The target here is a helix-turn-helix transcriptional regulator from Bacteria, a member of a family best known for binding DNA. The binder is an antibody Fv with a heavy and a light chain, and each chain is numbered sequentially from its first residue.

Target sequence: MDLFEIAEMVRERREAMGLTQAELAERSGVSRVRISHLESGRVFDMSFGKLSALLDACGMSLRVADTRDARPVFEEIRRENEDDLPGLG

Starting binder, heavy and light chains: VH: QVQLLESGGKLVKPGGSLRLSCAASGFTFSKNVMIWIRQAPGKGLEWISYISSSGSRTIYADSLMGRFTISRDNAKNSLYLQMNSLRTEDTAVYYCARGSFLFDPSSLYLFSKLHWGQGTLVTVSS VL: DIVMTQSPLSLPVTPGEPASISCRSSQSLEDDDGNTNLEWYLQKPGQSPQLLIYLVSNRESGVPDRFSGSGSGTDFTLKISRVEAEDAGVYYCMQLQIAPLTFGGGTKVEIK

Predicted complex (target, then binder):
């Protein structure tokens, strides 16, 4: 899983939650322009803190796994809340 | 270590089709973004396309006008570029590249570095 | 698209002398994390490009310390403090601020 796939999941979850990009920006502290570029697949790099804040605002998180490269690996978020979309990762 | 080996470049006529391949080794191919970049003879570098690690997302340069299709086979550690309706302007060395997210602990930043293959020459001429 | 403009196009250099290459972007390469998404590559004759500098000023592993990058916003410089014969080739700047990835036109460094 890479940033382009995570960005697509963010868009899908944001739309399912009925949030605009501006509302997600307010919740996450990531600028609306940055979110727009991220969701359209135009962003190649991002701080770990901002990526985490964005995912948290969407009810998702990253988990680090040992993969010899020691890079963050996205995992499926398991939710028990009613009316949530299925978490996919 | 990390190796990317392009193949399939050859002489083709305008309007023709060609499929390029890139064989990957020395890294976990299925966890990396892959990229095609080309360089016309004596000219600069031009990005063509990238494909996400699972293959679920693809993005293309607008200048291609839908003539090229990027794909990957993670079971075979292979990246592909299908090129259709070739024009003389498509004459170039075609490079595959690995885009990897790297963590810089000093800045807490995820950034991407490119690792390039050796290139394969495509010549489009009558 | 972000346009990257390099100068000079050709730079003949006497061995042991410094070299300086300029790169300008049509838009700021600073993201809202405070990082500036600019890289430098060297393409030696007959080879594929190789990374020299990432995030403006960080040398890639194995790159000699005679190479240094600087700049911010839209204006960037690659300096070679004392050019060696192995430094000959074409130097490219590349931005990763926003897709599509775009490159400068290249600067050919020739050893006199």
């Amino acid at each position: 899983m890479d940033l382009f796939e995570i960005a697509e999941m963010v868009r899908e979850r944001r739309e399912a939650m009925g949030l605009t990009q501006a509302e997600l920006a307010e919740r996450s502290g990531v600028s609306r322009v940055r979110i727009s570029h991220l969701e359209s697949g135009r962003v190649f790099d991002m701080s770990f803190g901002k990526l985490s804040a964005l995912l948290d605002a969407c009810g998702m998180s990253l988990r680090v796994a040992d993969t010899r490269d020691a890079r963050p690996v996205f995992e499926e978020i398991r939710r028990e809340n009613e009316d949530d979309l299925p978490g996919l990762g | 270590q990390v190796q990317l080996l392009e193949s399939g470049g050859k002489l083709v006529k305008p309007g023709g089709s060609l499929r390029l391949s890139c064989a990957a080794s020395g890294f976990t191919f299925s966890k990396n973004v892959m990229i095609w970049i080309r360089q016309a003879p004596g000219k600069g570098l031009e990005w063509i396309s990238y494909i996400s690690s699972s293959g679920s997302r693809t993005i293309y340069a607008d200048s291609l006008m839908g003539r090229f299709t990027i794909s990957r086979d993670n079971a075979k550690n292979s990246l592909y570029l299908q090129m259709n309706s070739l024009r003389t302007e498509d004459t170039a060395v075609y490079y595959c590249a690995r885009g990897s997210f790297l963590f810089d602990p000093s800045s807490l930043y995820l950034f991407s570095k490119l690792h390039w293959g050796q290139g394969t020459l495509v010549t489009v001429s009558s | 698209d972000i346009v990257m403009t390099q100068s000079p196009l050709s730079l003949p250099v006497t061995p042991g002398e410094p070299a300086s290459i300029s790169c300008r972007s049509s838009q700021s390469l600073e993201d809202d994390d405070g990082n500036t998404n600019l890289e430098w590559y060297l393409q030696k004759p007959g080879q594929s490009p190789q990374l020299l500098i990432y995030l403006v000023s960080n040398r890639e592993s194995g790159v000699p310390d005679r190479f240094s990058g600087s700049g911010s916003g839209t204006d960037f410089t690659l300096k070679i403090s004392r050019v060696e014969a192995e430094d000959a080739g074409v130097y490219y700047c590349m931005q990763l601020q926003i897709a599509p990835l775009t490159f400068g036109g290249g600067t050919k460094v020739e050893i006199k």

The site poses a mixed chemical problem. One side is acidic, with Asp2, Glu5 and Glu8 around the aromatic ring of Phe4. Another is greasy, with Phe44, Phe48, Val64 and Phe74. Arg34, Arg42 and Lys50 add positive charge, and Asp45 sits among them with a negative one. A binder has to cover the rings, pair with the charges and satisfy exposed backbone, all at once.

Every structure and every outcome below is computed; none has been tested at the bench. In what follows, binder residues are always marked heavy or light, and unmarked residues belong to the target. Each step edits the current lead, the best design so far. Try to guess each outcome before reading on.

## Step 1: heavy R57N / S112R, light N37F

In the starting design, the side chain of heavy Arg57 hydrogen-bonds to the backbone of Phe4 and Glu39 and lies against Phe4. Heavy Ser112 uses its own backbone to hydrogen-bond Asp45, and light Asn37 only grazes Asp45.

The R57N / S112R / N37F variant is predicted to bind much less strongly, so the lead is unchanged. The model gives no dependable placement for the new side chains. Asn is shorter than Arg and carries no charge, so it may not replace what heavy Arg57 does, but three edits arrive together and the blame cannot be divided.

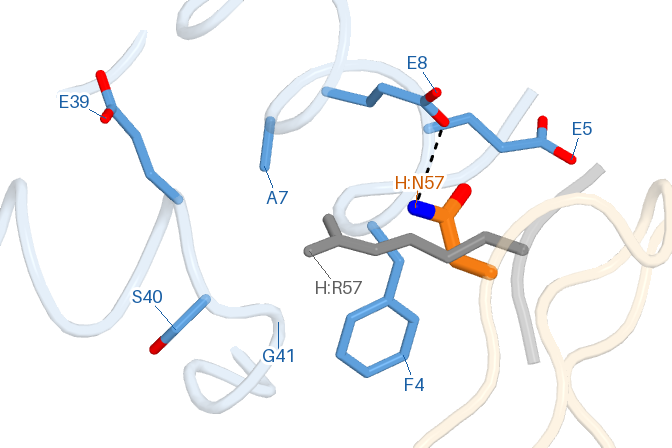
Close-up of heavy R57N near Phe4, Glu8 and Glu39, with the old side chain in gray, the new one in orange and the target's residues in blue. These views use one predicted model apiece and draw its polar contacts as dashes; the text counts only contacts that most of the models share.

## Step 2: heavy V33S / S100Q

Heavy Val33 nestles against Asp2 and Phe4. Heavy Ser100 makes only slight contact with Arg71.

The V33S / S100Q variant, modelled in complex with the target, is seemingly a much weaker binder, and the lead stays. The new contacts cannot be read with confidence. One plausible reason is that Ser is smaller and more polar than Val, and so offers less nonpolar surface to Phe4. The share owed to S100Q is unknown.

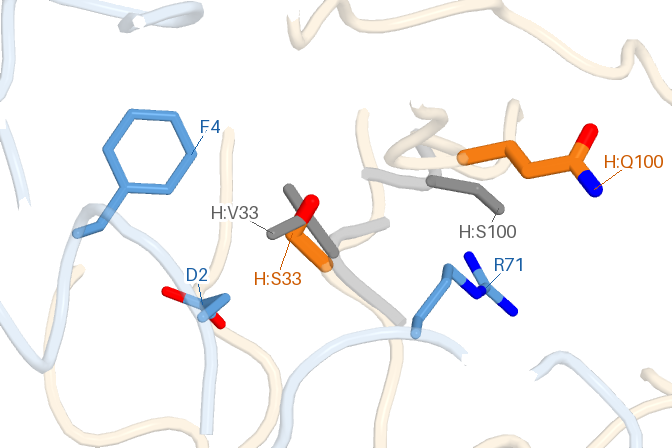
Close-up of heavy V33S and S100Q near Asp2, Phe4 and Arg71, with the variant laid onto the earlier design's pose.

## Step 3: light L96N / L101F

Both light-chain residues sit near Phe44. Light Leu101 packs against it, while light Leu96 lightly brushes it and Asp45.

Introducing L96N / L101F into the binder is predicted to decrease its affinity for the target, so neither edit is kept. The modelled interface is too uncertain to show what replaces the old contacts. Asn is short and polar, which may leave Phe44 less well covered, but the bulkier Phe at light 101 could equally be at fault.

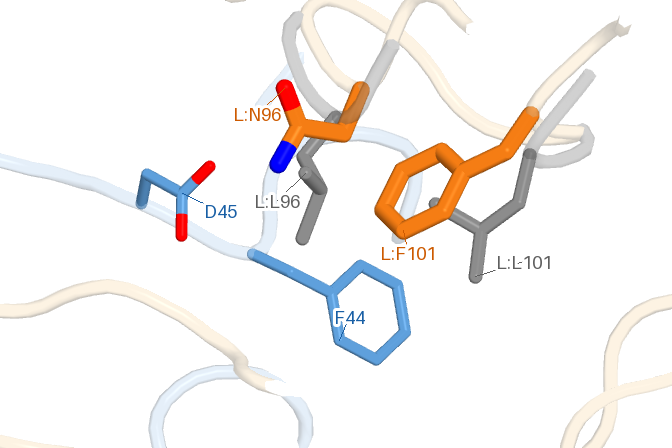
Close-up of light L96N and L101F near Phe44 and Asp45.

## Step 4: light D33W / L96I

Light Asp33 is busy: it forms salt bridges with Arg34 and Lys50, hydrogen-bonds to both the side chain and the backbone of Ser47, and packs against Ser47 and Lys50. Light Leu96 grazes Phe44 and Asp45.

If D33W / L96I were made, the predicted binding of this binder to the target would be badly compromised. The lead stands. No reliable new contacts emerge, but Trp has no negative charge to offer Arg34 and Lys50, which is a likely part of the loss.

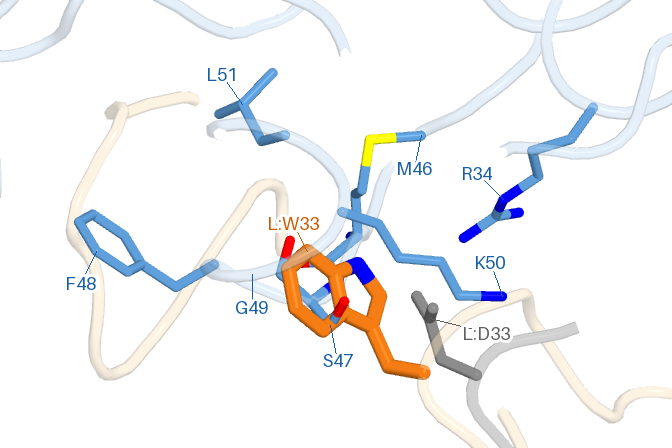
Close-up of light D33W near Arg34, Ser47 and Lys50, with the variant laid onto the earlier design's pose.

## Step 5: heavy K31E / S100T, light L101I

Heavy Lys31 barely reaches Thr67, and heavy Ser100 is at the fringe of Arg71. Light Leu101 packs on Phe44.

Predicted affinity for the K31E / S100T / L101I variant goes up. All three edits are carried forward in a new current lead.

Light Ile101 still packs on Phe44, as one nonpolar side chain replacing another of similar size. Heavy Glu31 and Thr100 make no lasting contact, and light Asp31 now sits near Asp45, where like charges should repel. The contacts therefore don't explain the gain.

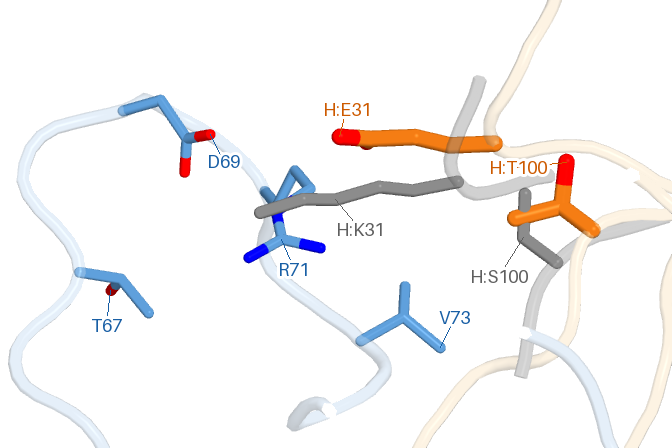
Close-up of heavy K31E and S100T near Thr67, Asp69 and Arg71.

## Step 6: heavy F101I / L110I

In the current lead, heavy Phe101 packs against Asp2, Leu3 and Phe4. Heavy Leu110 has only a light touch on Phe44 and Asp45.

The F101I / L110I variant is predicted to bind less strongly, and the lead is kept. Heavy Ile101 loses steady contact with the target, while heavy Ile110 now packs on Asp45 and heavy Tyr109 picks up Asp2. Ile is smaller than Phe and has no ring, so it may fail to fill the space beside Leu3 and Phe4. The pairing of edits leaves that unproven.

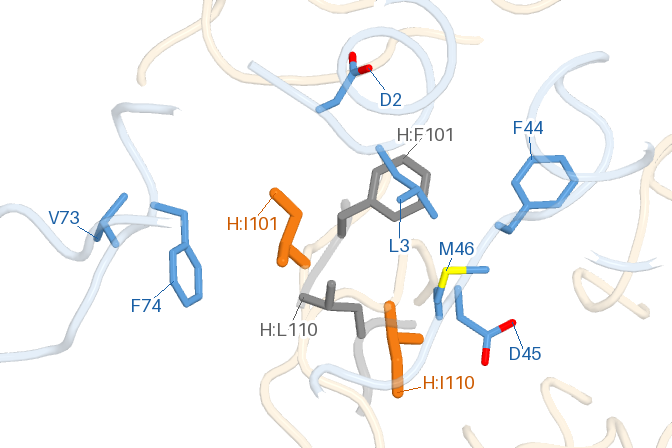
Close-up of heavy F101I and L110I near Asp2, Leu3, Phe44 and Asp45.

## Step 7: heavy R57V, light N37Y

Heavy Arg57 again holds the backbone of Phe4 and Glu39 and packs on Phe4. Light Asn37 just grazes Asp45.

The R57V / N37Y variant, modelled in complex with the target, is seemingly a weaker binder, so the lead remains. The binder shifts on the target. Light Tyr37 hydrogen-bonds to Asp45 and packs on it, and light Asp31 moves out of its unfavorable closeness to Asp45. Heavy Val57 still packs on Phe4, but its side chain cannot hydrogen-bond, and that loss probably outweighs the light-chain gains.

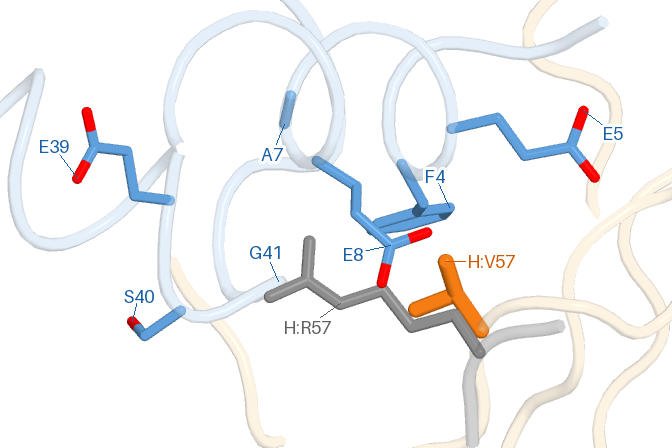
Close-up of heavy R57V near Phe4, Glu8 and Glu39.

## Step 8: heavy Y50F, light L96F / I101V

Heavy Tyr50 packs on Phe4 and Phe44, and its side chain hydrogen-bonds to the backbone of Gly41. Light Leu96 and light Ile101 both pack on Phe44.

Introducing Y50F / L96F / I101V into the binder is predicted to decrease its affinity for the target greatly. Nothing is carried forward. The new arrangement is not modelled reliably. Phe lacks the hydroxyl of Tyr and so cannot keep the bond to Gly41, a possible cause, though two changes beside Phe44 come with it.

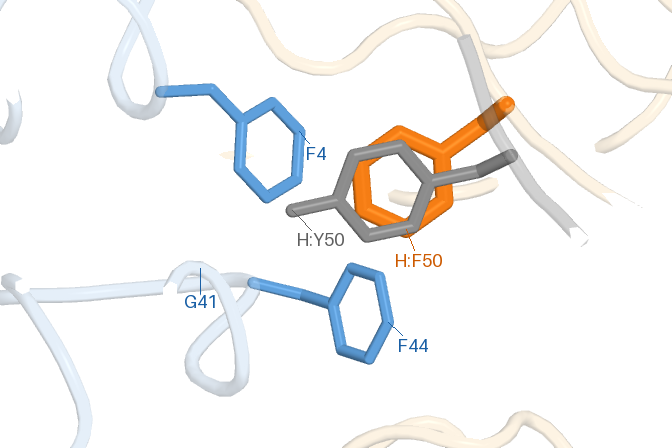
Close-up of heavy Y50F near Phe4, Gly41 and Phe44.

## Step 9: heavy L108G, light L96K

Heavy Leu108 packs on Phe48, and light Leu96 packs on Phe44.

If L108G / L96K were made, the predicted binding of this binder to the target would be improved. Both edits join the current lead.

The pose shifts. Heavy Gly108 pairs backbone to backbone with Phe48, and light Lys96 still packs on Phe44, presumably through its long hydrocarbon chain. Elsewhere, heavy Phe103 now packs on Val64 and light Asp32 hydrogen-bonds to Ser31. Which edit matters more cannot be told.

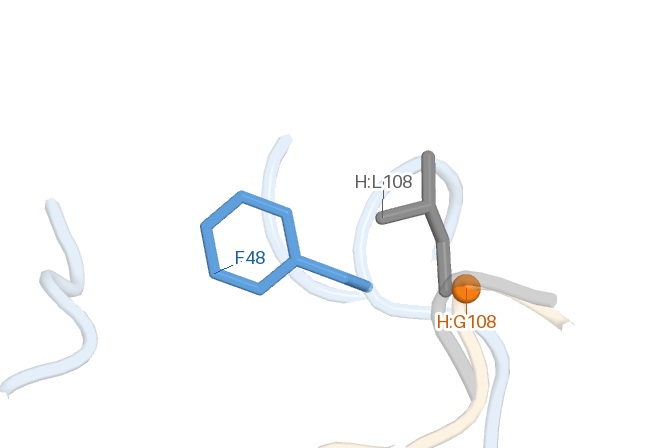
Close-up of heavy L108G near Phe48.

## Step 10: heavy S52R / S54G, light D31S

Heavy Ser52 hydrogen-bonds to Glu5 and packs on it. Heavy Ser54 bonds to Glu5 through both side chain and backbone. Light Asp31 forms a salt bridge with Arg34, though it also lies near Asp45.

Predicted affinity for the S52R / S54G / D31S variant goes down sharply, and the lead is unchanged. Heavy Arg52 gains a salt bridge with Glu8 and a hydrogen bond to the backbone of Phe4. Against that, heavy Gly54 makes no steady contact, light Ser31 merely grazes Arg34, and heavy Tyr109 leaves Asp45 and Met46. The new salt bridge seems not to repay the polar contacts lost around Glu5 and Arg34.

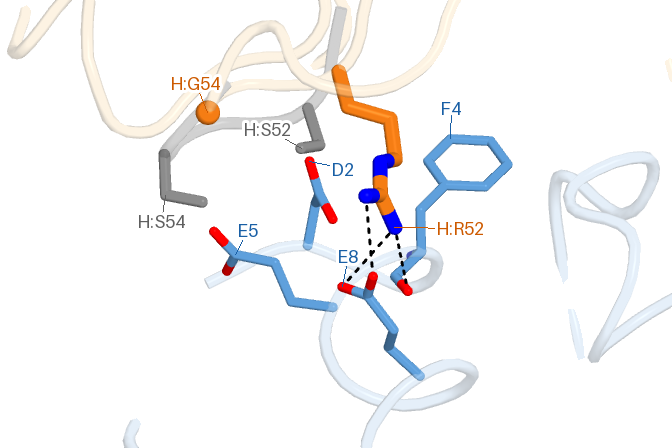
Close-up of heavy S52R and S54G near Phe4, Glu5 and Glu8.

## Step 11: heavy V33R / F101W / L110P

Heavy Val33 packs on Asp2 and Phe4, and heavy Phe101 on Leu3. Heavy Leu110 pairs backbone to backbone with Met46 and packs on Phe48.

The V33R / F101W / L110P variant is predicted to bind much less strongly, and the lead holds. The pose shifts. Heavy Arg33 gains a salt bridge with Asp45 and a hydrogen bond to the backbone of Phe44, yet heavy Trp101 only skims the target and heavy Pro110 has no lasting contact. Proline's ring restricts the backbone, which may be why the pairing with Met46 disappears.

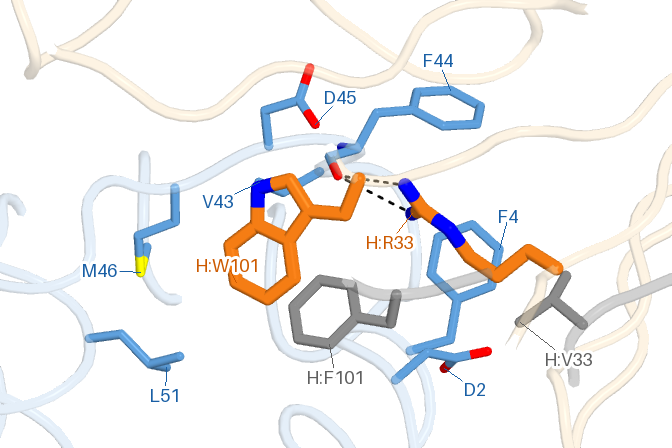
Close-up of heavy V33R and F101W near Asp2, Phe4, Phe44 and Asp45.

## Step 12: heavy S53Y / S56Y

Heavy Ser53 hydrogen-bonds to Asp2 and Glu5 with its side chain and to Asp2 with its backbone. Heavy Ser56 hydrogen-bonds to Glu8.

The S53Y / S56Y variant, modelled in complex with the target, is seemingly a weaker binder, so both serines stay. Heavy Tyr53 keeps a bond to Glu5 and the backbone bond to Asp2, and adds packing on Met1. Heavy Tyr56 packs on Glu8 but no longer hydrogen-bonds to it. A bulky ring may simply suit this acidic patch less well than a small hydroxyl.

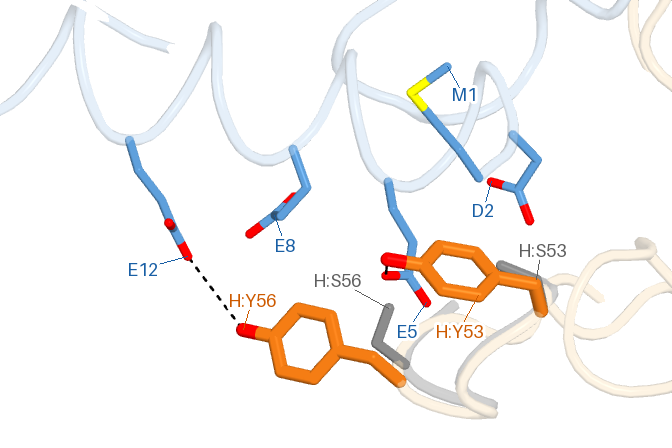
Close-up of heavy S53Y and S56Y near Met1, Asp2, Glu5 and Glu8.

## Step 13: heavy F101Y / L102D, light Q97R

Heavy Phe101 packs on Leu3, heavy Leu102 touches nothing steadily, and light Gln97 skims several residues between Arg34 and Asp45.

Introducing F101Y / L102D / Q97R into the binder is predicted to leave its affinity for the target about unchanged. The edits are not adopted. Heavy Tyr101 packs on Asp2 and Phe74 and hydrogen-bonds to the backbone of Leu3, but heavy Phe103 loses Val64 and light Arg97 only grazes Arg42, a residue of like charge. Gains and losses may cancel. Tyr, at least, keeps an aromatic ring at heavy 101.

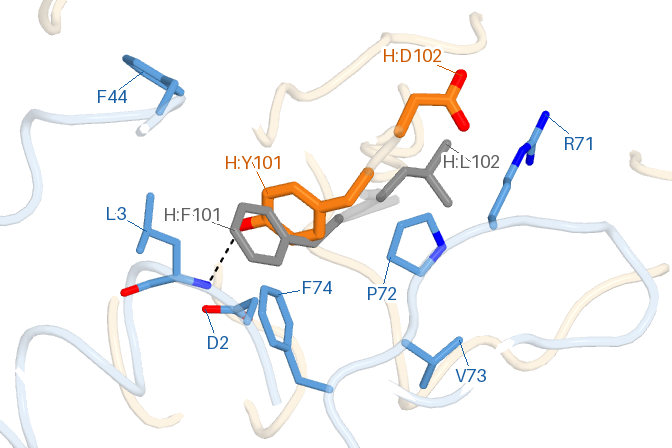
Close-up of heavy F101Y and L102D near Asp2, Leu3, Arg71 and Phe74.

## Step 14: heavy G99L / G108D

Heavy Gly99 has no steady contact with the target. Heavy Gly108 pairs backbone to backbone with Phe48.

If G99L / G108D were made, the predicted binding of this binder to the target would be improved. Both edits enter the current lead.

Heavy Leu99 now packs on Phe4 and Phe44, placing nonpolar surface against two rings. Heavy Asp108 keeps the pairing with Phe48, and its side chain adds a hydrogen bond to the backbone of Gly49. Either change could plausibly help, and they are not separated.

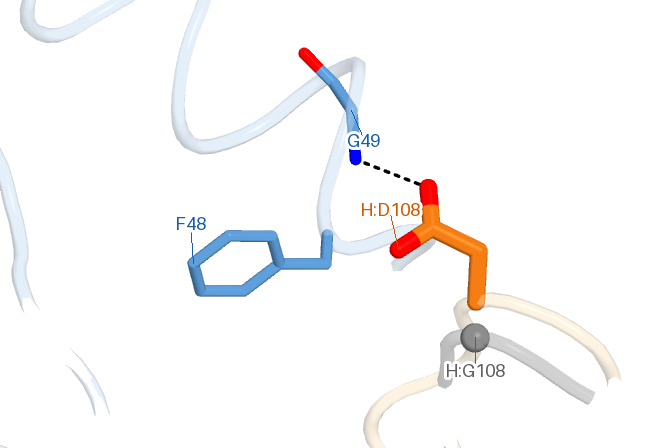
Close-up of heavy G108D near Phe48 and Gly49.

## Step 15: heavy F103V, light K96L

Heavy Phe103 packs on Phe48, Val64 and Pro72. Light Lys96 packs on Phe44.

Predicted affinity for the F103V / K96L variant goes down by a large margin, and the lead is retained. Light Leu96 still packs on Phe44, but heavy Val103 loses steady contact altogether. Val is much smaller than Phe and probably cannot fill the same greasy pocket. Heavy Ser56 also loses its bond to Glu8.

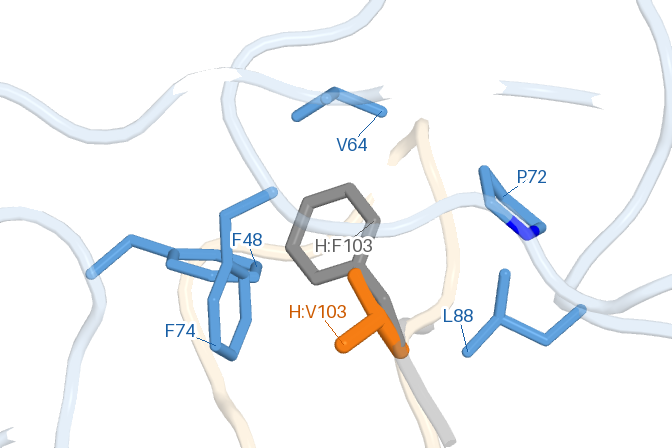
Close-up of heavy F103V near Phe48, Val64 and Pro72.

## Step 16: heavy S56F / L99N, light I101G

Heavy Ser56 hydrogen-bonds to Glu5 and Glu8. Heavy Leu99 packs on Phe4 and Phe44, and light Ile101 packs on Phe44.

The S56F / L99N / I101G variant is predicted to bind far less strongly, leaving the lead in place. Heavy Phe56 packs on Phe4, Glu5 and Glu8 but cannot hydrogen-bond through its side chain. Heavy Asn99 makes no steady contact, and light Gly101 hardly reaches Phe44. Losing nonpolar cover over Phe44 from both chains is a likely contributor.

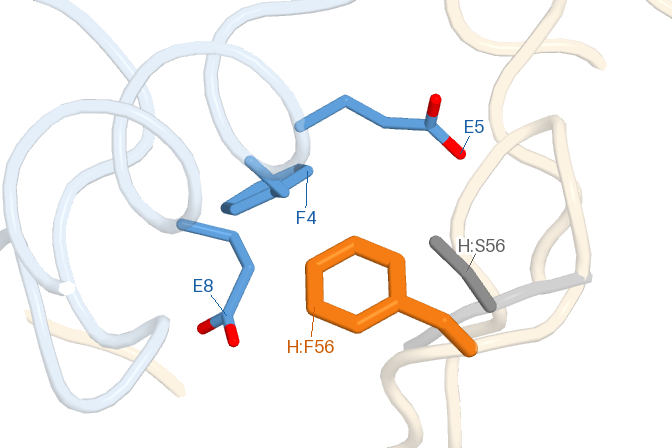
Close-up of heavy S56F near Phe4, Glu5 and Glu8.

## Step 17: heavy L110F, light K96A

Heavy Leu110 pairs backbone to backbone with Met46 and packs on Phe74. Light Lys96 packs on Phe44.

The L110F / K96A variant, modelled in complex with the target, is seemingly a much weaker binder, and the lead is not replaced. Heavy Phe110 keeps the Met46 pairing and packs more widely, on Phe48, Leu51, Leu62 and Phe74, so its contacts don't explain the drop. Light Ala96 is short and only grazes Phe44, which may be part of it.

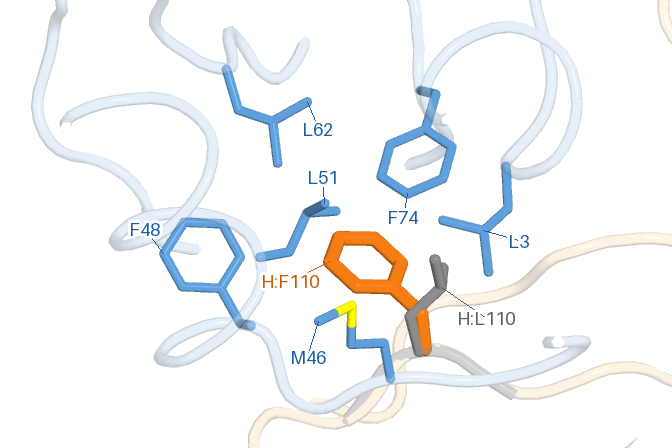
Close-up of heavy L110F near Met46, Phe48, Leu51 and Phe74.

## The design that emerges

The best design is the lead set at step 14. It carries heavy K31E, G99L, S100T and L108D, with light L96K and L101I, and is predicted to bind far more strongly than the start.

Final binder, heavy and light chains: VH: QVQLLESGGKLVKPGGSLRLSCAASGFTFSENVMIWIRQAPGKGLEWISYISSSGSRTIYADSLMGRFTISRDNAKNSLYLQMNSLRTEDTAVYYCARLTFLFDPSSDYLFSKLHWGQGTLVTVSS VL: DIVMTQSPLSLPVTPGEPASISCRSSQSLEDDDGNTNLEWYLQKPGQSPQLLIYLVSNRESGVPDRFSGSGSGTDFTLKISRVEAEDAGVYYCMQKQIAPITFGGGTKVEIK

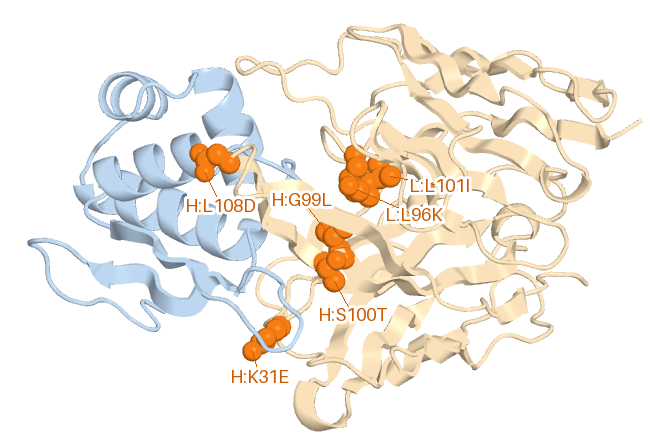
The whole final complex, with the target in pale blue, the binder in pale orange, and the side chains that differ from the start as orange spheres.

## What this target wants from a binder

The predictions favor small hydroxyl side chains facing the acidic patch. Heavy Ser52, Ser53, Ser54 and Ser56 hydrogen-bond around Asp2, Glu5 and Glu8, and every variant that replaces any of them is predicted to be weaker, though always in company with other edits. Heavy Arg57 belongs beside them: both Asn and Val appear only in variants with predicted losses, consistent with a need for its side-chain bonds to the backbone of Phe4 and Glu39.

The rings want nonpolar cover. Heavy Val33, Tyr50 and Leu99 serve Phe4, with the latter two also reaching Phe44. Heavy Phe103 fills the space by Phe48, Val64 and Pro72, and Val appears too small for it. At heavy 101 an aromatic of moderate size looks best: the variant with Tyr is predicted to be about as good as the lead with Phe, while Ile and Trp appear only in weaker variants.

Phe44 also needs the light chain. Ile suits light 101, and a long side chain suits light 96, where Lys is in the best design and Asn and Ala appear only in weaker ones. Light Asp31 and Asp33 supply negative charge to Arg34 and Lys50, and replacing either goes with a large predicted loss.

At heavy 108, the backbone pairing with Phe48 is present with Gly or Asp, and Asp adds a bond to Gly49. At heavy 110, Leu is best left alone, since Ile, Pro and Phe all come with predicted losses.

What to avoid, then, is bulk on the serine patch, short or polar side chains over Phe44, and loss of negative charge near Arg34. Because the edits were tried in groups, these are leanings for each position, not settled rules.